Engineer: The target is a bacterial ribonuclease H: MMNIDIYTDGSCIGNPGPGGWAAIINVDGVEYEISGNEPDTTNNRMEMMAMIEALNWLKDRLDRLDNFNNAKITIYSDSNLIVKTLTDGWKRKANLDLWEKIDKVRGFANIRWVWVKAHANNKTNNRVDELAQKEARRLI

The starting binder is an antibody Fv: VH: QVQLVQSGAEVKKPGASVKVSCKASGYTFTGHFLHWVRQAPGQGLEWMGRIYTGGDDTKYAPRLQDRVTMTRDTSTSTVYMELSSLRSEDTAVYYCARTAPGGLKYWGQGTTVTVSS VL: DVVMTQSPLSLPVTLGQPASISCKSSQSLLKYVGFTLLNWFQQRPGQSPRRLIYINSNRASGVPDRFSGSGSGTDFTLKISRVEAEDVGVYYCMQNLVEHYTFGQGTRLEIK

The two are predicted to dock like this:
């Protein structure tokens, strides 16, 4: 059985302001890092971008993952709003353009969404936070 | 090079509405946040809200959210701020401003709105 | 809301002398180490606000080096090392950590 664990985080210096996003994608113990930035964004938009980009990254590689149809996919995020919106159906009041993208990209697989506490003892979550911050800092 | 040019001064009566425009140039209009800040005579600056120009995403100051509406027109690179049910205390200079790294860098010239009976 | 409190509200200064303006926030403005989200603006009579300092201590492009910002946590200071006639105006601090941006009341700098 293939386990795919994805840690996402978004960062913004000023809210709105320059922001960065990052994801760490672990495919059966092999880690991949992706990241990007935007000059004028919000914390929530960057967290959503991290999810969209991580899922697109995985989707683009489905034909190279021989046992993917057995895969257990979990996405970890420290955004309570975003996780609860996906798990509990909270009302979507903002960022409707990105919610549409998330709904489209997540349809290729059954994804478990898990909230993690920010800045706690989860080493991978702390690493993805550092990557997102680094991307935001490049714009300053 | 980045410019924000606002519409001209307005005189309004209490209970009316005003719509102020802010035309942007010198950058790619979509994908940025434009803010509105007002300043009553002899008073400080008050943040009113902001709009994301890549969509219909707005956020308003709680004190004003029932009376303020912000819209954008991508074909003319223009944002609008409309304030309804005007009161004398809404007399102010209204500024649009755009974020850049570290905060509000680019400011419009201001639009004076006078509310008097 | 994050409350921003400036002092003094009126600051008469002799030309060529230093000036100092205090701003206090109701909560820490630290986002990350080295990234404290406090800004200073200058508004000359009849003009739009002009950004002076961002991220606590970074001077905006075109701002003379006699202007500097410092502070940490909740206590911030704008300093002008030698006041010039062109510095007359009102100075505002602003926080952009929280999306409902808030400004201090303003400090009116005048030449006495």
């Amino acid at each position: 059985m293939m386990n795919i664990d994805i840690y996402t985080d978004g960062s913004c210096i000023g809210n709105p302001g320059p922001g960065g996003w990052a994801a760490i994608i672990n495919v059966d113990g092999v880690e991949y890092e992706i990241s990007g930035n935007e000059p004028d964004t919000t914390n929530n938009r960057m967290e959503m971008m991290a999810m969209i980009e991580a899922l697109n990254w995985l989707k683009d590689r489905l034909d190279r993952l021989d046992n993917f149809n057995n895969a257990k996919i979990t996405i970890y995020s420290d955004s309570n709003l975003i996780v609860k919106t996906l798990t509990d159906g909270w009302k979507r009041k903002a960022n409707l353009d990105l919610w549409e993208k998330i709904d489209k990209v997540r349809g290729f697989a059954n994804i478990r969404w898990v909230w993690v506490k920010a800045h706690a003892n989860n080493k991978t979550n702390n690493r993805v936070d550092e990557l997102a911050q680094k991307e935001a800092r490049r714009l300053i | 090079q980045v410019q924000l040019v606002q519409s001209g001064a307005e005189v309004k009566k209490p209970g009316a509405s005003v719509k102020v425009s802010c035309k942007a140039s010198g950058y790619t209009f979509t994908g940025h946040f434009l803010h509105w800040v007002r300043q009553a005579p002899g008073q400080g600056l008050e943040w009113m809200g902001r709009i994301y120009t890549g969509g219909d995403d707005t956020k308003y100051a709680p004190r004003l959210q029932d009376r303020v509406t912000m819209t954008r027109d991508t074909s003319t690179s223009t944002v609008y701020m409309e304030l309804s049910s005007l009161r004398s205390e809404d007399t102010a200079v209204y500024y649009c401003a755009r974020t850049a790294p570290g905060g509000l860098k680019y400011w419009g010239q201001g639009t004076t709105v006078t509310v008097s009976s | 809301d994050v409350v921003m409190t400036q002092s003094p509200l009126s600051l008469p200064v002799t030309l060529g002398q230093p000036a100092s303006i205090s701003c206090k926030s109701s909560q820490s403005l630290l986002k990350y180490v080295g990234f404290t989200l406090l800004n200073w603006f200058q508004q000359r009579p009849g003009q739009s606000p002009r950004r002076l300092i961002y991220i606590n201590s970074n001077r905006a492009s075109g701002v003379p080096d006699r202007f500097s910002g410092s502070g940490s946590g909740t206590d911030f200071t704008l300093k002008i090392s030698r006041v010039e006639a062109e510095d007359v105006g009102v100075y505002y601090c602003m926080q952009n950590l929280v999306e409902h941006y808030t400004f201090g009341q303003g400090t009116r700098l005048e030449i006495k």

Where do they meet?

Analyst: Around the target's Ile13–Pro18 and Pro39–Thr42 loops, with further contacts at Ser11, Asn95 and nearby helices. All structures and binding outcomes here are computed predictions, not laboratory measurements. Numbering runs sequentially along each chain rather than by an antibody scheme.

Engineer: Should heavy-chain Pro101Arg with light-chain Leu37Met be considered a downgrade from the start?

Analyst: No, a predicted upgrade, and it becomes the current lead. In CDR-H3, proline rests against target Pro18, whereas arginine only grazes Pro18 and Leu139. In CDR-L1, methionine keeps leucine's contact with target Ile13 and adds Gly14. Elsewhere, hydrogen bonds are both gained and lost, and neither change can be credited alone.

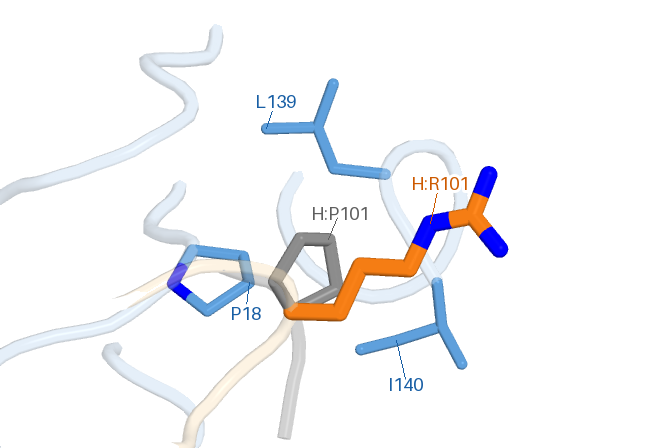
Heavy-chain Pro101Arg near target Pro18, Leu139 and Ile140, with the old side chain gray, the new one orange and target residues blue. Throughout, dashed lines are the polar contacts of just the one model drawn; a bond that most other predictions lack is treated as absent in the text.

Engineer: If we introduce heavy-chain Asp57Tyr, should the binder improve?

Analyst: No, expect a decline. This CDR-H2 aspartate lightly touches target Ala94 and Asn95. Tyrosine may be too bulky beside that loop, but the variant has no reliable pose to confirm it.

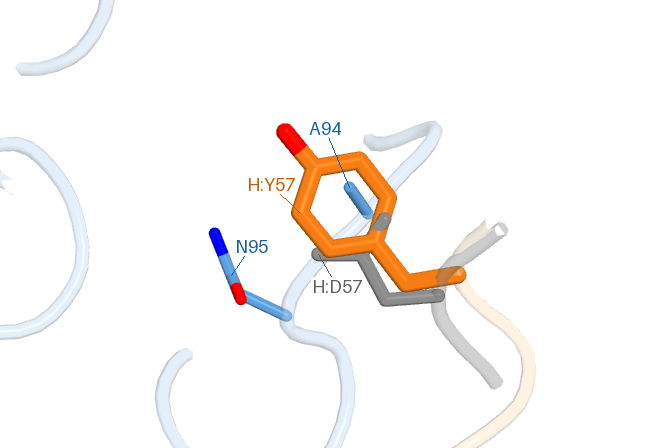
Heavy-chain Asp57Tyr beside target Ala94 and Asn95.

Engineer: Is light-chain Tyr32His expected to keep, gain or lose binding?

Analyst: It is expected to lose binding. The CDR-L1 tyrosine hydrogen-bonds to target Ser11 and lies against Ile13 and Gln133. Histidine retains only Gln133, now with a hydrogen bond, so the smaller ring probably cannot span this patch.

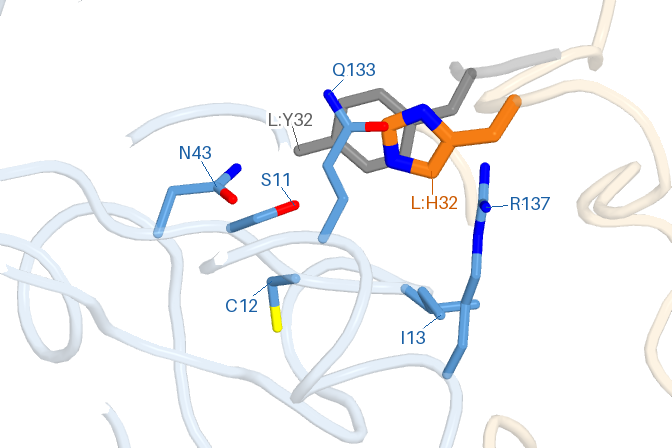
Light-chain Tyr32His among target Ser11, Ile13 and Gln133.

Engineer: Does the variant with heavy-chain Phe33His and light-chain Asn96Tyr hold on more tightly?

Analyst: Seemingly not; its predicted grip loosens greatly. The CDR-H1 phenylalanine nestles against target Pro16, Asp40, Thr41 and Thr42, while the CDR-L3 asparagine shares a backbone hydrogen bond with target Asn15. The variant cannot be placed confidently. A more polar histidine might pack poorly, or tyrosine might crowd the backbone pairing.

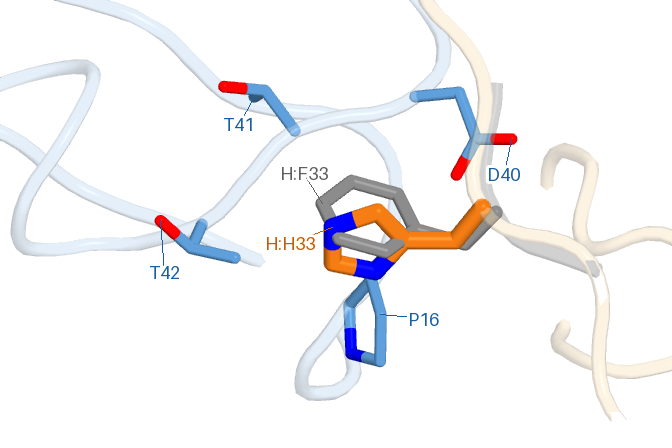
Heavy-chain Phe33His, laid onto the earlier design's pose, with target Pro16, Asp40, Thr41 and Thr42.

Engineer: For binding, is light-chain Tyr32Ser an upgrade or a downgrade?

Analyst: A predicted downgrade. Its pose is uncertain, but serine, despite keeping a hydroxyl, is probably too short to bridge target Ser11, Ile13 and Gln133. As with histidine, the result suggests that tyrosine's reach matters.

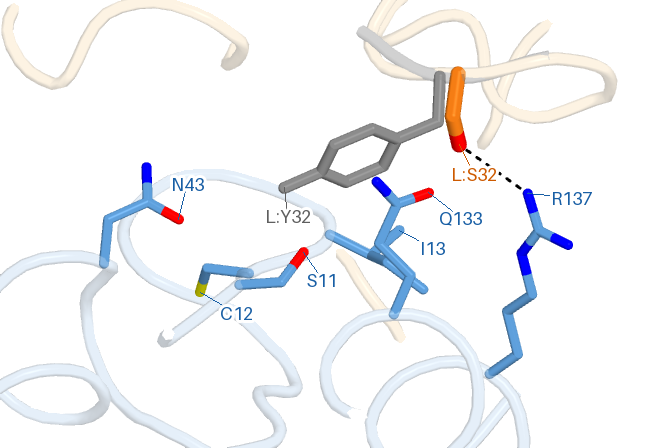
Light-chain Tyr32Ser with target Ser11, Ile13 and Gln133.

Engineer: Briefly, what is the expected effect of light-chain Lys31Asp and Met37Leu?

Analyst: They are expected to diminish binding sharply. In the current lead, the lysine brushes target Cys12 and Asn43, and the methionine meets Ile13 and Gly14. No dependable pose emerges for the variant. Since the starting design accommodates leucine, the charge reversal is the likelier cause, though it is not isolated.

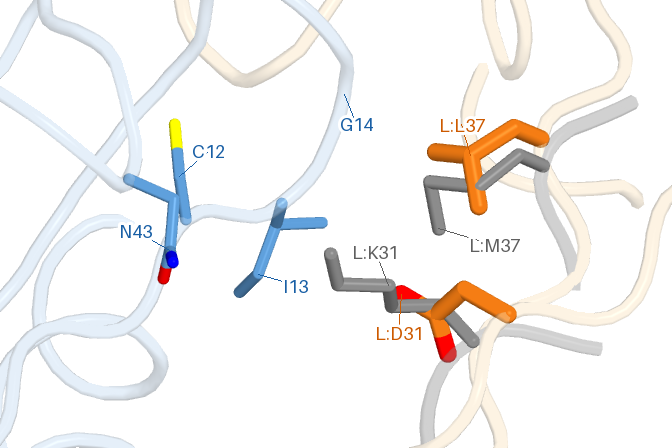
Light-chain Lys31Asp and Met37Leu near target Cys12, Ile13, Gly14 and Asn43.

Engineer: Is light-chain Tyr54Met a downgrade from the current lead?

Analyst: No, a computed upgrade, and it is carried forward. Neither side chain at this framework position touches the target steadily. Light-chain Lys31 regains a hydrogen bond to target Asn43 and light-chain Glu99 meets target Asn15 again, but other hydrogen bonds disappear. The contacts do not clearly explain the gain.

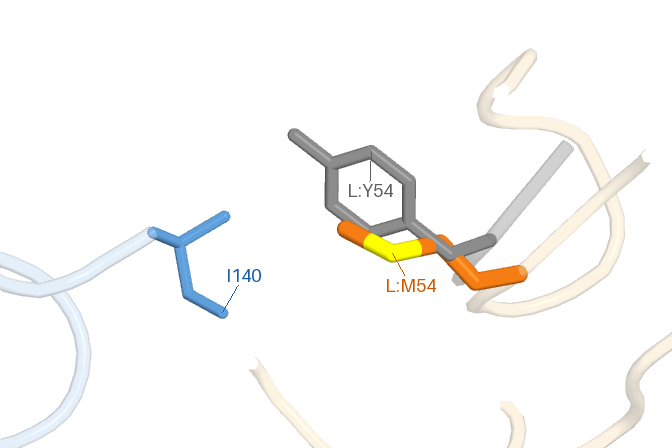
Light-chain Tyr54Met with target Ile140.

Engineer: Should we expect improvement from heavy-chain Phe33Gly and Tyr52Asp?

Analyst: No, expect a steep decline. The changes remove the CDR-H1 ring lying against target Pro16 and Asp40–Thr42, and the CDR-H2 ring against target Arg45. Lost aromatic packing is a plausible cause, although the variant's placement is unresolved.

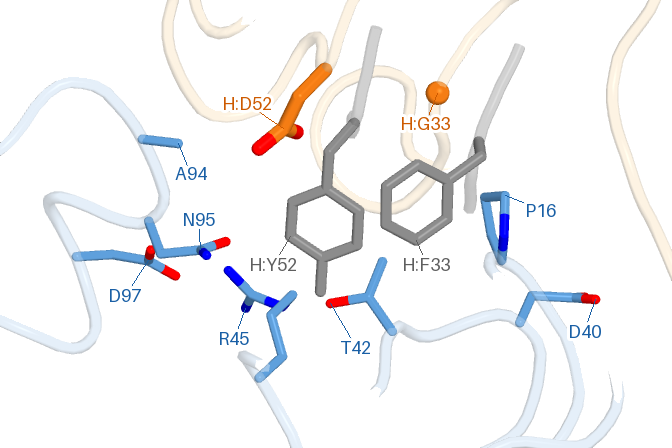
Heavy-chain Phe33Gly and Tyr52Asp near target Pro16, Asp40, Thr42 and Arg45.

Engineer: Would heavy-chain Gly31Lys with Phe33Tyr keep, gain or lose binding?

Analyst: It is predicted to gain binding, and both changes join the current lead. Glycine skims only target Asp40; lysine also reaches Glu38 and Pro39, bringing a positive charge that may suit this acidic stretch. Tyrosine preserves phenylalanine's packing and backbone hydrogen bond to target Asp40. Meanwhile, heavy-chain Asp56 takes over from heavy-chain Asp57 in bonding to the backbone of target Asn95. Each change's share is unknown.

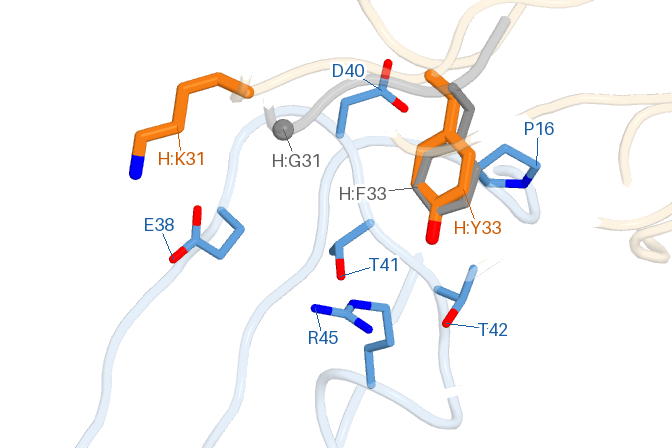
Heavy-chain Gly31Lys and Phe33Tyr with target Pro16, Glu38 and Asp40.

Engineer: Do heavy-chain His32Ile and light-chain Leu97Thr tighten the hold?

Analyst: Seemingly not; the modelled grip is far looser. The CDR-H1 histidine presses against target Asp40 and hydrogen-bonds to it, whereas isoleucine hardly reaches it and has no side-chain donor. In CDR-L3, leucine and threonine both just graze target Asn15. That points to the heavy-chain change without proving it responsible.

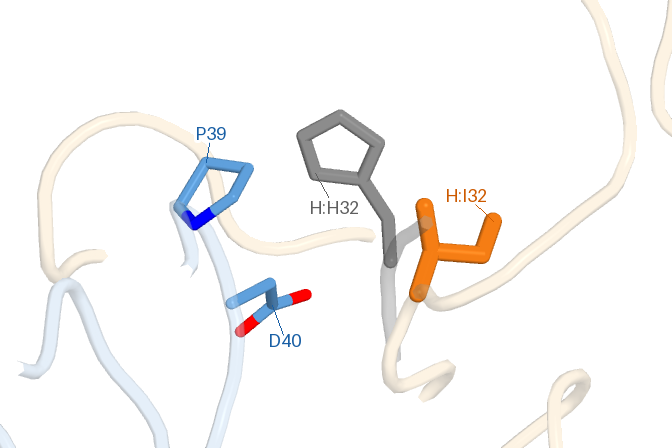
Heavy-chain His32Ile beside target Pro39 and Asp40.

Engineer: Is heavy-chain His32Tyr with light-chain Met37Leu and Ala60Asp an upgrade or a downgrade?

Analyst: A predicted upgrade, and all three enter the current lead. Tyrosine gives up histidine's hydrogen bond but lies against target Pro39 as well as Asp40. Set beside isoleucine, this suggests that a flat ring may matter more than that bond. Leucine touches target Ile13 as methionine does, and light-chain position 60 makes no steady contact before or after. Their contributions cannot be separated.

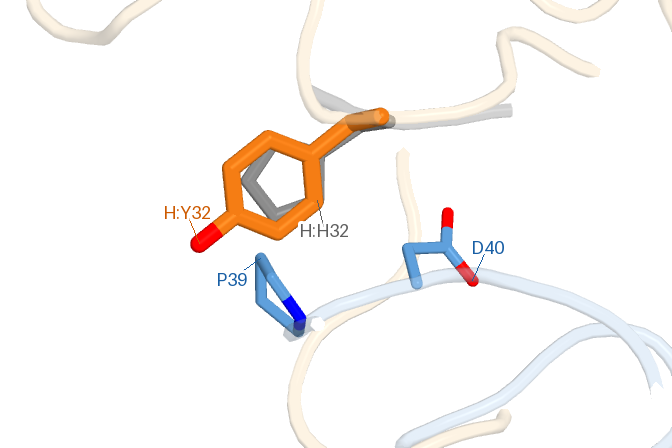
Heavy-chain His32Tyr beside target Pro39 and Asp40.

Engineer: In short, what should heavy-chain Thr99Lys and Arg101Pro do to binding?

Analyst: They are expected to diminish it greatly. The CDR-H3 threonine hydrogen-bonds to target Asp40; lysine still touches Asp40 but bonds to the backbone of target Pro16 instead, forming no salt bridge. Proline keeps arginine's contact with target Ile140 and adds Pro18. Losing the threonine's bond may be costly, but removing arginine could also contribute.

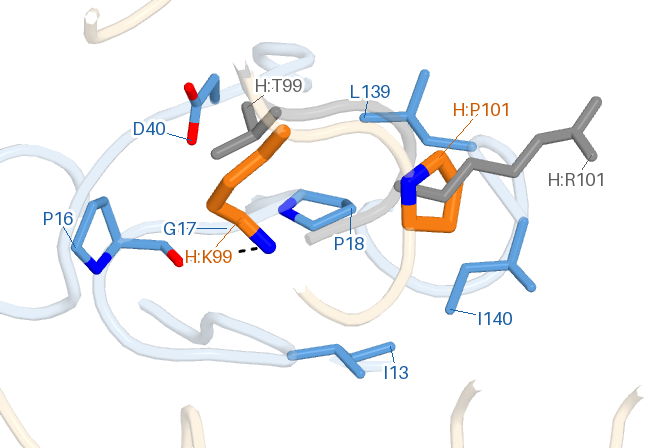
Heavy-chain Thr99Lys and Arg101Pro among target Pro16, Pro18, Asp40 and Ile140.

Engineer: Should heavy-chain Tyr33Phe with Gly55Tyr count as a downgrade?

Analyst: Yes, a predicted downgrade. Phenylalanine retains the old contacts and adds target Thr42. In CDR-H2, glycine brushes target Arg45 and Asp97, while tyrosine meets Leu96 and Asp97 and hydrogen-bonds to Glu100. However, heavy-chain Lys31 loses a salt bridge with target Glu38, and heavy-chain Asp56 loses its bonds to target Asn95. Those losses may outweigh the new contacts.

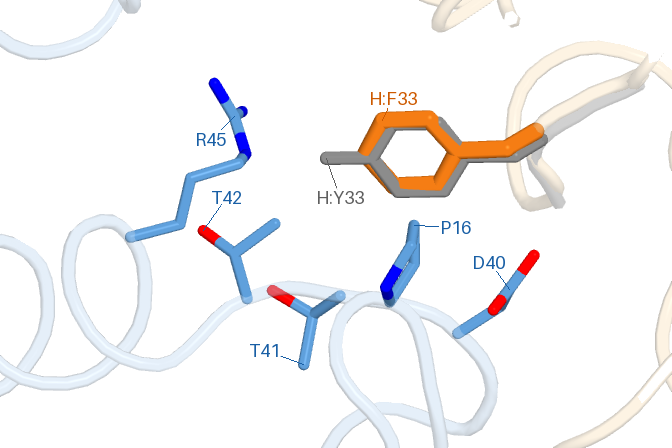
Heavy-chain Tyr33Phe with target Pro16, Asp40, Thr41 and Thr42.

Engineer: If we introduce heavy-chain Tyr33Arg and Thr99Val, should the binder improve?

Analyst: No, expect a large decline. Both original residues engage target Asp40. Arginine lacks tyrosine's ring, and valine resembles threonine in size but has no hydroxyl to bond with. Without a trustworthy pose, either explanation remains an inference.

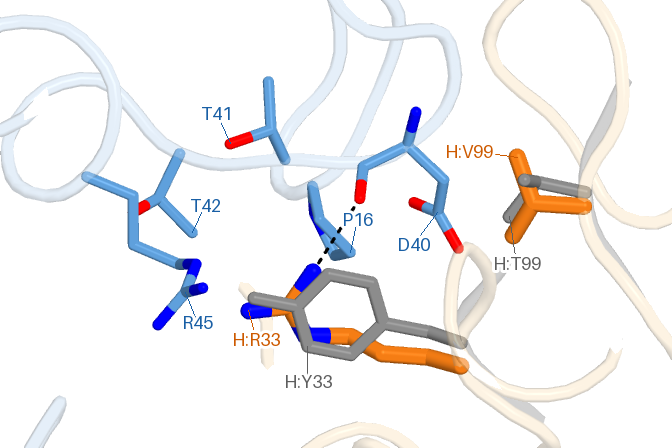
Heavy-chain Tyr33Arg and Thr99Val near target Pro16, Asp40, Thr41 and Thr42.

Engineer: Which design is best overall?

Analyst: The one carrying heavy-chain Gly31Lys, His32Tyr, Phe33Tyr and Pro101Arg, plus light-chain Tyr54Met and Ala60Asp, with light-chain position 37 back at leucine. Its modelled interface is confident, and it is predicted to bind far better than the start: VH: QVQLVQSGAEVKKPGASVKVSCKASGYTFTKYYLHWVRQAPGQGLEWMGRIYTGGDDTKYAPRLQDRVTMTRDTSTSTVYMELSSLRSEDTAVYYCARTARGGLKYWGQGTTVTVSS VL: DVVMTQSPLSLPVTLGQPASISCKSSQSLLKYVGFTLLNWFQQRPGQSPRRLIMINSNRDSGVPDRFSGSGSGTDFTLKISRVEAEDVGVYYCMQNLVEHYTFGQGTRLEIK

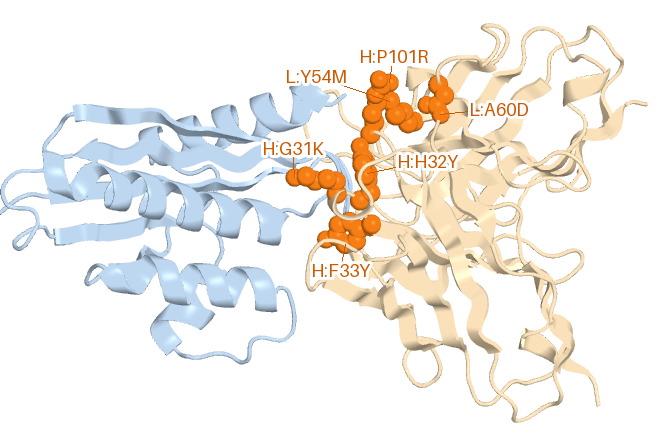
The final complex, with the target pale blue, the binder pale orange and side chains that differ from the start as orange spheres.

Engineer: What does this target want from a binder?

Analyst: Around target Pro16, Pro39 and Asp40, the predictions favor aromatic rings at heavy-chain positions 32 and 33 and a small hydrogen-bond donor at heavy-chain 99. The best design also pairs heavy-chain Lys31 with target Glu38, heavy-chain Tyr52 with target Arg45, and heavy-chain Asp56 with the backbone of target Asn95. They favor a long aromatic side chain at light-chain 32, where tyrosine bridges target Ser11, Ile13 and Gln133, while hydrophobic light-chain Phe35, Leu37 and Ile55 cover target Ile13 and Ile140.

They disfavor shrinking light-chain Tyr32 or placing tyrosine at heavy-chain 57. Paired changes argue, less directly, against losing those heavy-chain rings, histidine at heavy-chain 33, replacing heavy-chain Thr99, bulk at heavy-chain 55 and an acid at light-chain 31.